Designing a Minibinder for an ArsR Family Transcriptional Regulator

The binder covers a mostly helical surface of this bacterial ArsR family regulator, along with the edge of a strand and nearby loops. Polar, hydrophobic and positively charged side chains all lie within its reach.

Target sequence: MDYENAAELLKIMGHPTRLRILMHLKNENKCVKNIWESLSLPQANVSQHLILMKNKGILNSERKGSQICYFLNNKSVMNILKYLEGGSDGLNP

Starting binder, 64 residues: MSLEEINDIDMEMEEKKDYYILFFEYKTKNGKYEPFRAAIPKDEFENMTFEDIFKEEAKKIESQ

Backbone model:
Amino acid sequence: MDYENAAELLKIMGHPTRLRILMHLKNENKCVKNIWESLSLPQANVSQHLILMKNKGILNSERKGSQICYFLNNKSVMNILKYLEGGSDGLNP
Amino acid sequence: MSLEEINDIDMEMEEKKDYYILFFEYKTKNGKYEPFRAAIPKDEFENMTFEDIFKEEAKKIESQ
């Protein structure tokens, strides 16, 4: 295990707003407008979290016309999100 | 001066050892986009929003 990389991933994920964004992106790509509208947060706030997560290799982005859209491209993050979601639902087999 | 709209299509962040370099364009009241560039220590970035960073830079402009 690359402990430095793993610790950095957990540190970046350890923000409530970033977790909310990641849960929105877990199953589908979303463009920035859809994200900040869904979260009822300022565009700049959401964009800051997105560009940080892209810089850290958690997200990637693609241009779609006049918008930029993000998607999860990190299997470790996907698995962590699944565990966090499953843990909140209890221990359902 | 407040940060109401940015051009997040061309937004970039470059990581250095101890700081980030941010690039984005923001929309002025005239509807034009103007460039914004800042270097922010990594530990400060976690404690500051883009709005905070933008306002600090705007203070430098106003003090001219």

All structures and outcomes here are computed by a model, and none is measured in an experiment. Each candidate makes one mutation in the current lead, the best design so far, and is compared with it.

What happens with F to Y at position 45? In the starting binder, this phenylalanine sits in the first helix and rests against the target's Q48 and L52.

Prediction: computed binding goes up, and this candidate becomes the current lead. Tyrosine keeps both contacts and adds hydrogen bonding with Q48, including to its backbone. It probably helps by preserving the aromatic ring while offering a polar group.

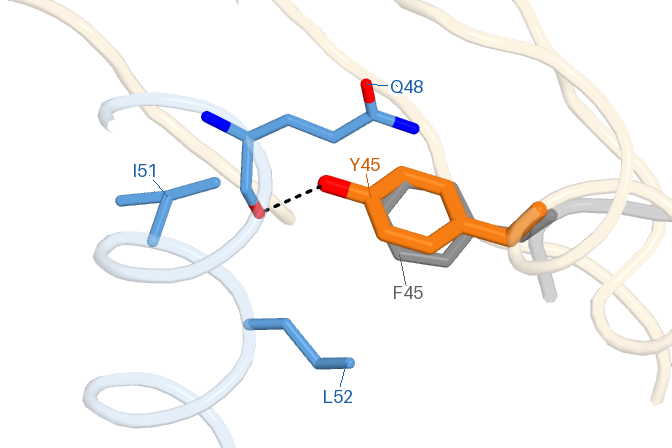
F to Y at position 45 beside target Q48, I51 and L52, with the old side chain gray, the new one orange and target residues blue. Throughout, dashed lines are the polar contacts of just the one model drawn; some don't hold up in repeat predictions, and the text doesn't count them.

How about Y to H at position 20? This tyrosine, on the binder's third strand, lies against target L52 and hydrogen-bonds to K56.

Prediction: predicted affinity falls. Histidine only grazes the target's L52, N55 and K56. The smaller ring seems too short to maintain either the packing or the hydrogen bond.

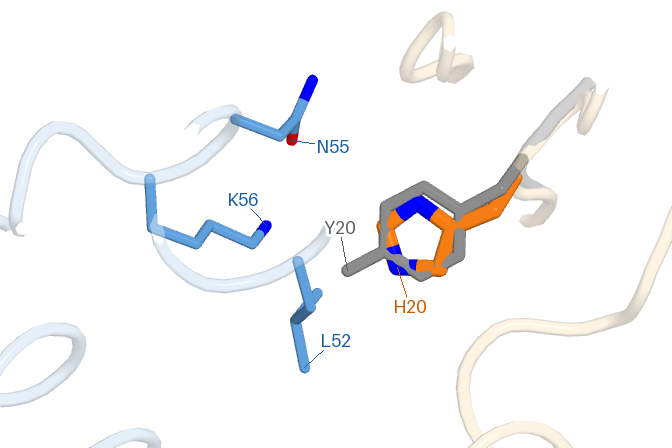
Y to H at position 20, with target L52, N55 and K56.

What does I to L at position 9 do? The binder's loop isoleucine nestles against target R63, S66, Q67 and I68.

Prediction: computed binding stays about level, and the lead keeps isoleucine. Leucine touches the same residues, suggesting that this patch accepts either branching pattern in a hydrophobic side chain of this size.

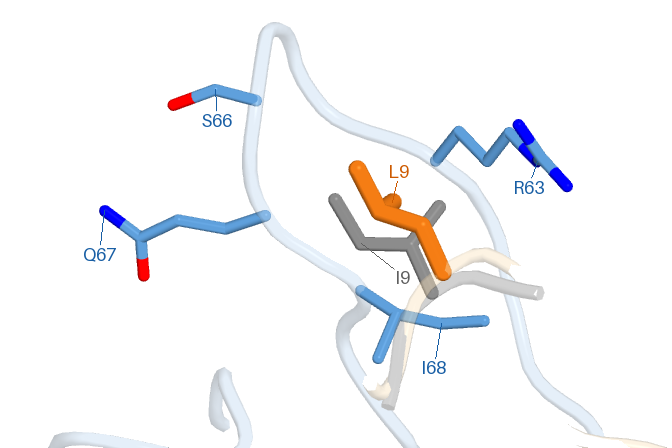
I to L at position 9, with target R63, S66, Q67 and I68.

What follows from M to T at position 13? Methionine reaches from the binder's second strand to target I51, L52 and N55.

Prediction: this is a far poorer predicted binder. The model cannot place it reliably on the target, so there are no new contacts to read. Short, polar threonine presumably cannot cover the hydrophobic patch that methionine spans.

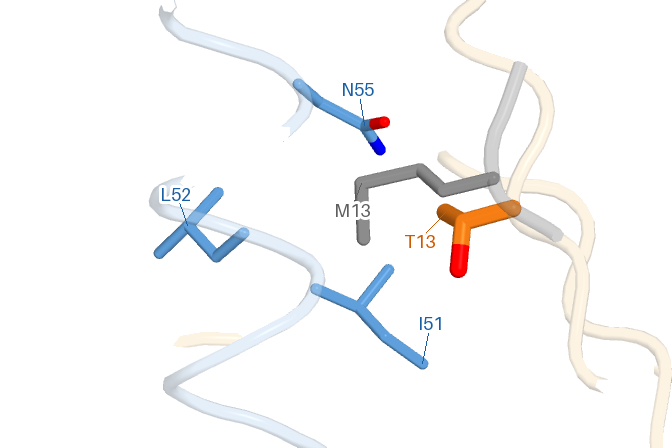
M to T at position 13, with target I51, L52 and N55.

And E to P at position 46? This glutamate in the binder's first helix forms a salt bridge with target R18.

Prediction: computed binding goes down. Proline touches target L52 and hydrogen-bonds to R18 through its backbone, but the salt bridge is gone. Elsewhere, binder I6 gains contact with target A44, and binder D8 loses target I68. The missing charge is a likely cause, and proline may also strain the helix.

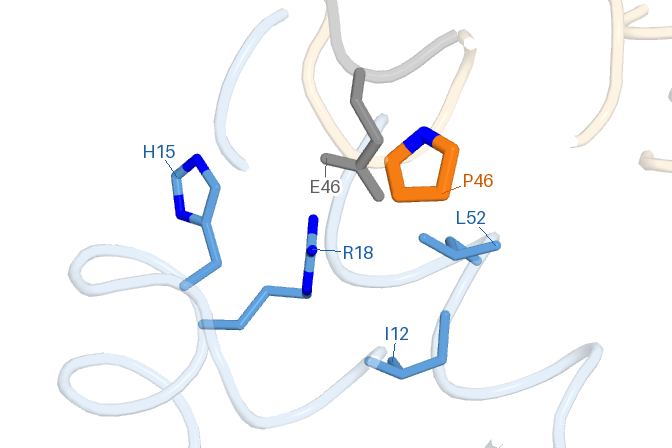
E to P at position 46, with target I12, H15, R18 and L52.

What comes of E to N at position 15? On the binder's second strand, this glutamate makes a salt bridge with target K56.

Prediction: predicted affinity is essentially unchanged, so glutamate stays. Asparagine merely brushes target N55 and K56, and binder M13 loses contact with target L52. The salt bridge apparently contributes little, perhaps because water competes for both charges.

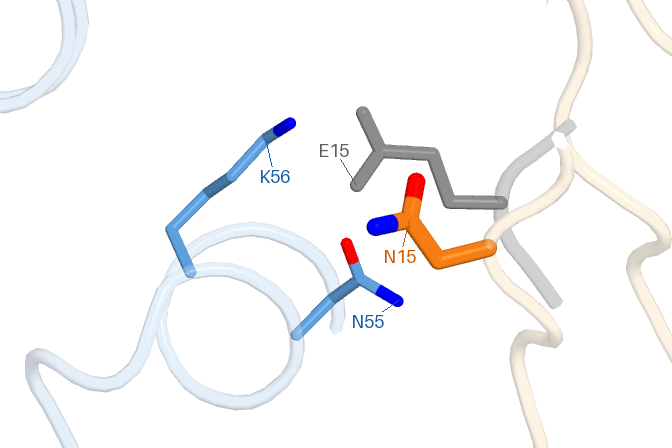
E to N at position 15, with target N55 and K56.

How does T to Y at position 49 fare? This binder loop threonine makes only glancing contact with target Q48.

Prediction: the result is a poorer predicted binder. Tyrosine just skims target N45 and Q48, while binder I6 stops packing against target Q43. The large ring finds no useful surface and may disturb the loop.

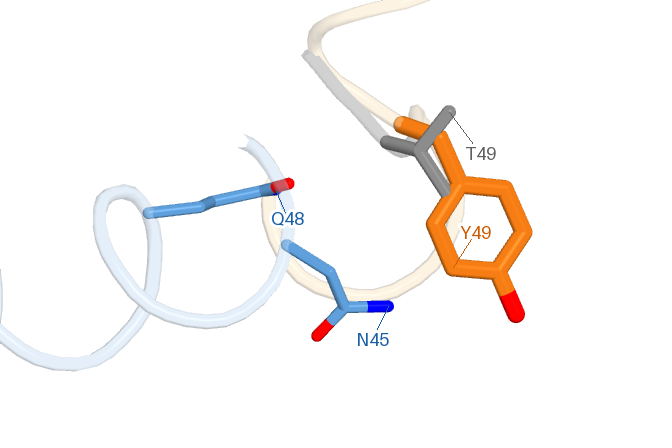
T to Y at position 49, with target N45 and Q48.

What about E to D at position 46? The lead's glutamate here pairs with the positive charge of target R18.

Prediction: predicted affinity rises, and aspartate is carried into the current lead. It keeps the salt bridge and also packs against target H15, although binder D8 loses contact with target I68. Unlike proline, aspartate retains the negative charge, and its shorter reach may fit this corner more snugly.

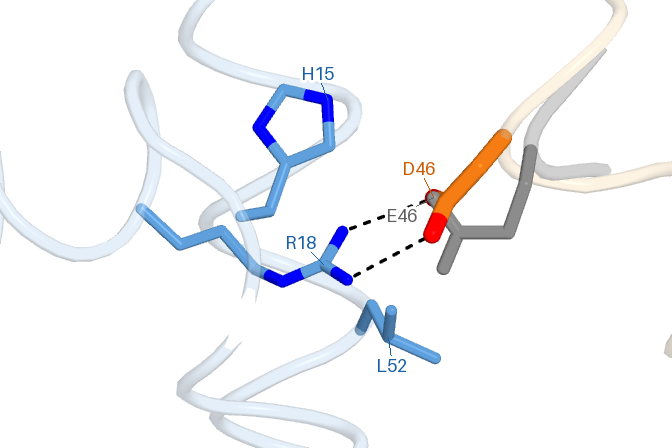
E to D at position 46, with target H15, R18 and L52.

Where does Y to N at position 45 take us? The binder's tyrosine lies on target Q48 and L52 and hydrogen-bonds with Q48.

Prediction: computed binding goes down sharply, and no dependable bound arrangement emerges. Asparagine can form hydrogen bonds but lacks the ring that phenylalanine and tyrosine share. That broad packing surface is probably the main requirement here.

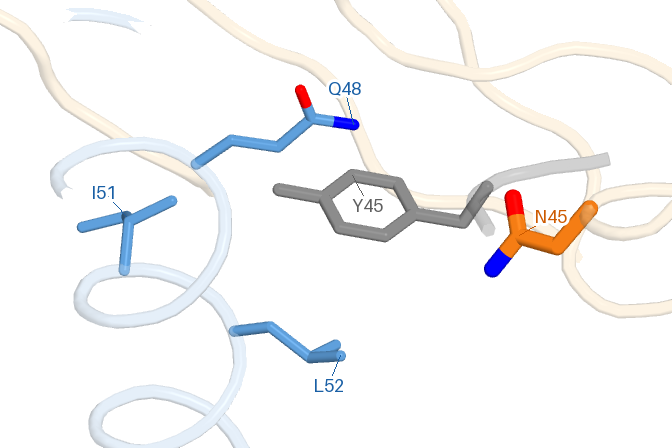
Y to N at position 45, laid onto the earlier design's pose, with target Q48, I51 and L52.

What is the effect of L to I at position 22? This leucine on the binder's third strand has no lasting contact with the target.

Prediction: this candidate is a better predicted binder and takes over as the current lead. Isoleucine makes no steady contact either, but binder L3 now touches target A44, and binder D8 gains a hydrogen bond to target S47. The benefit appears indirect: isoleucine generally suits strands and may help position the interface residues.

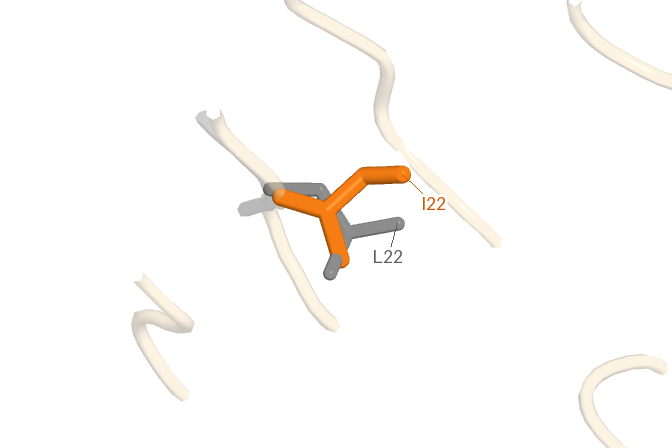
L to I at position 22, with no target residue close enough to draw.

What does I to L at position 9 do in this lead? The binder's isoleucine still sits against target R63, S66, Q67 and I68.

Prediction: once again, predicted affinity hardly moves, and isoleucine remains. Leucine preserves the same contacts, so the two appear interchangeable in both backgrounds.

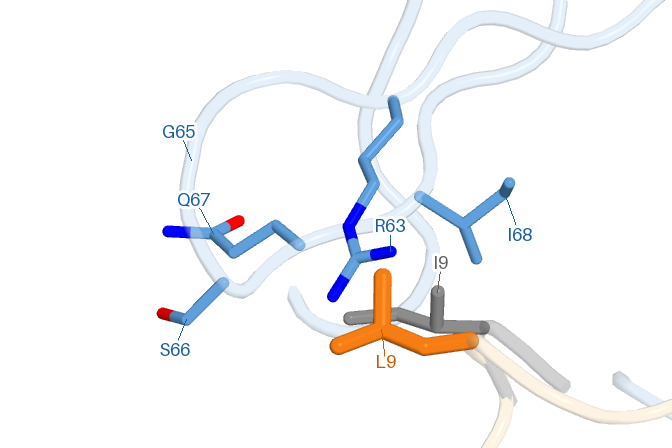
I to L at position 9, with target R63, G65, S66, Q67 and I68.

How about T to D at position 49? The binder's threonine now lies at the fringe of target N45 and Q48.

Prediction: predicted affinity falls. Aspartate hydrogen-bonds to target N45, and target A44 gains contact with binder F50 while losing binder L3. These contacts do not clearly explain the decline. Since tyrosine also fares worse, threonine may suit the shape of the loop itself.

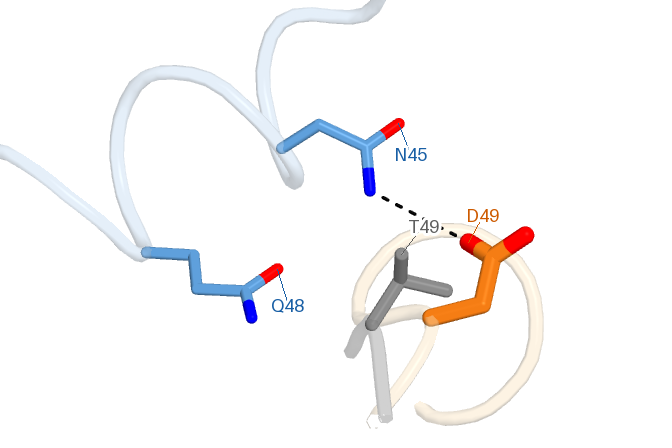
T to D at position 49, with target N45 and Q48.

What happens with D to K at position 8? This binder loop aspartate touches target V32 and hydrogen-bonds to Q43 and S47.

Prediction: predicted affinity falls steeply. Lysine only rests against target Q43, and binder I6 loses both its packing and its backbone hydrogen bond with that residue. A long, positive side chain cannot accept hydrogen bonds as aspartate does, and it likely dislodges the neighboring strand too.

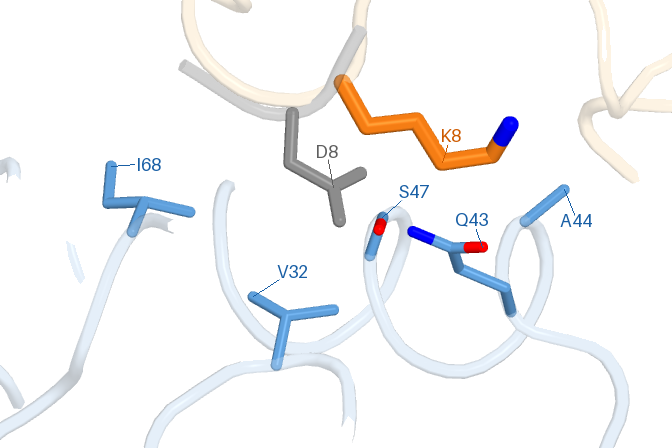
D to K at position 8, with target V32, Q43, A44, S47 and I68.

And K to N at position 55? This lysine belongs to the binder's second helix and has no persistent target contact.

Prediction: computed binding holds roughly steady, and the lead keeps lysine. Asparagine also stays clear of the target, so this polar exchange probably matters little to the interface.

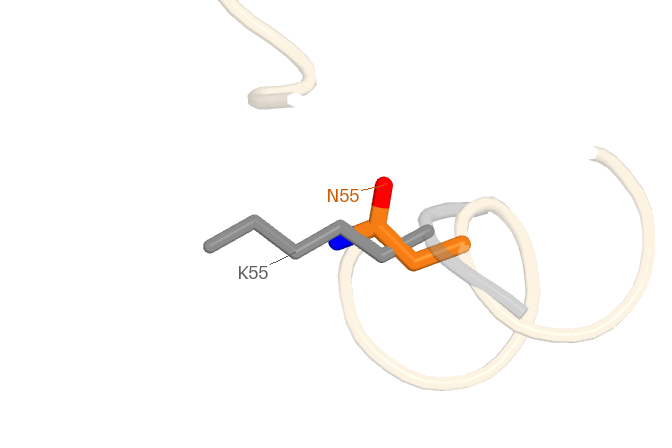
K to N at position 55, with no target residue close enough to draw.

What does E to K at position 15 bring? The binder's glutamate is still paired with target K56.

Prediction: computed binding goes down. Lysine finds no steady partner, and the binder shifts on the target. Binder D8 trades target V32, Q43 and S47 for a salt bridge with R63, while binder I9 picks up target S47 and I51. Because neutral asparagine is tolerated here, repulsion from K56 is a likelier cause than the lost salt bridge.

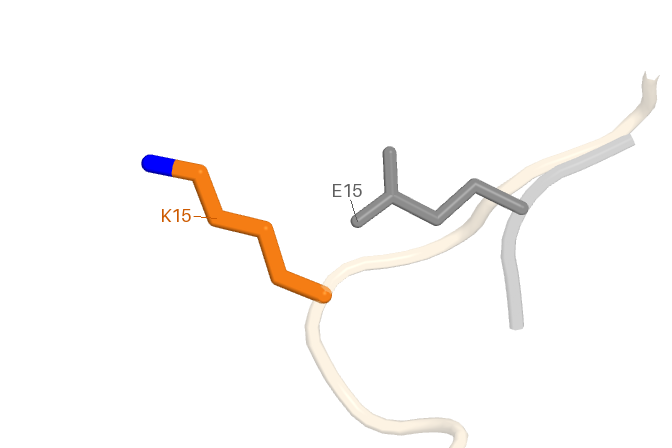
E to K at position 15, with the old binder laid onto the new pose and no target residue close enough to draw.

What comes of F to S at position 50? This phenylalanine in the binder's second helix leans on target Q48 and hydrogen-bonds to it through the backbone.

Prediction: serine makes a much poorer predicted binder. The backbone bond survives, but the packing disappears. Binder I6 loses its hold on target Q43 and A44, which binder I9 and D8, respectively, now touch. The ring probably both covers Q48 and supports the binder's surrounding structure.

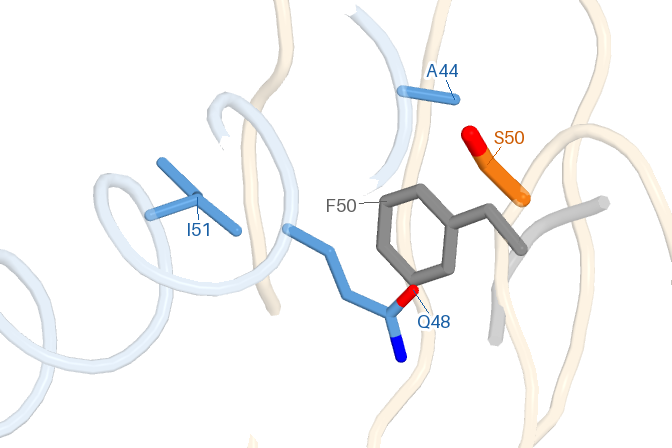
F to S at position 50, with target A44, Q48 and I51.

The best design overall carries F to Y at position 45, E to D at position 46 and L to I at position 22. It is a far better predicted binder than the starting design, and its interface is modelled with confidence.

Final binder: MSLEEINDIDMEMEEKKDYYIIFFEYKTKNGKYEPFRAAIPKDEYDNMTFEDIFKEEAKKIESQ

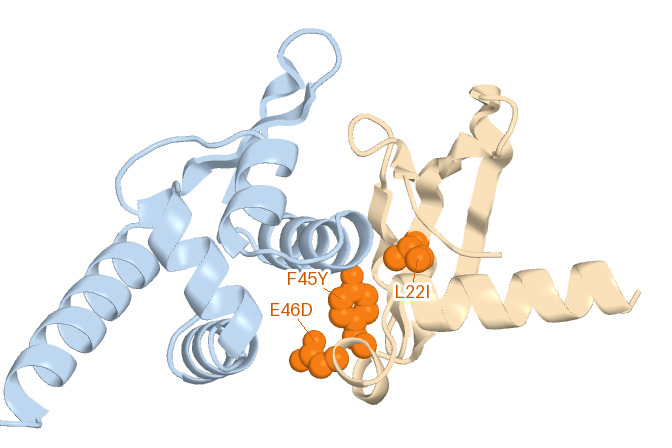
The whole final complex, with the target pale blue, the binder pale orange and the side chains that differ from the start as orange spheres.

What, then, does this target want? The predictions favor large side chains along the target helix bearing Q48, I51 and L52. On the binder, that means an aromatic ring at position 45, preferably tyrosine, together with phenylalanine at 50, methionine at 13 and tyrosine at 20. Smaller, polar replacements lower predicted affinity at each.

On either side, the predictions favor aspartate: at binder position 8 to hydrogen-bond with target Q43 and S47, and at 46 to meet target R18 and H15. Binder position 9 takes isoleucine or leucine, position 15 takes glutamate or asparagine, and isoleucine is preferred at 22 despite making no steady target contact. They argue against lysine at binder positions 8 and 15, proline at 46, and replacing the threonine at 49 with tyrosine or aspartate.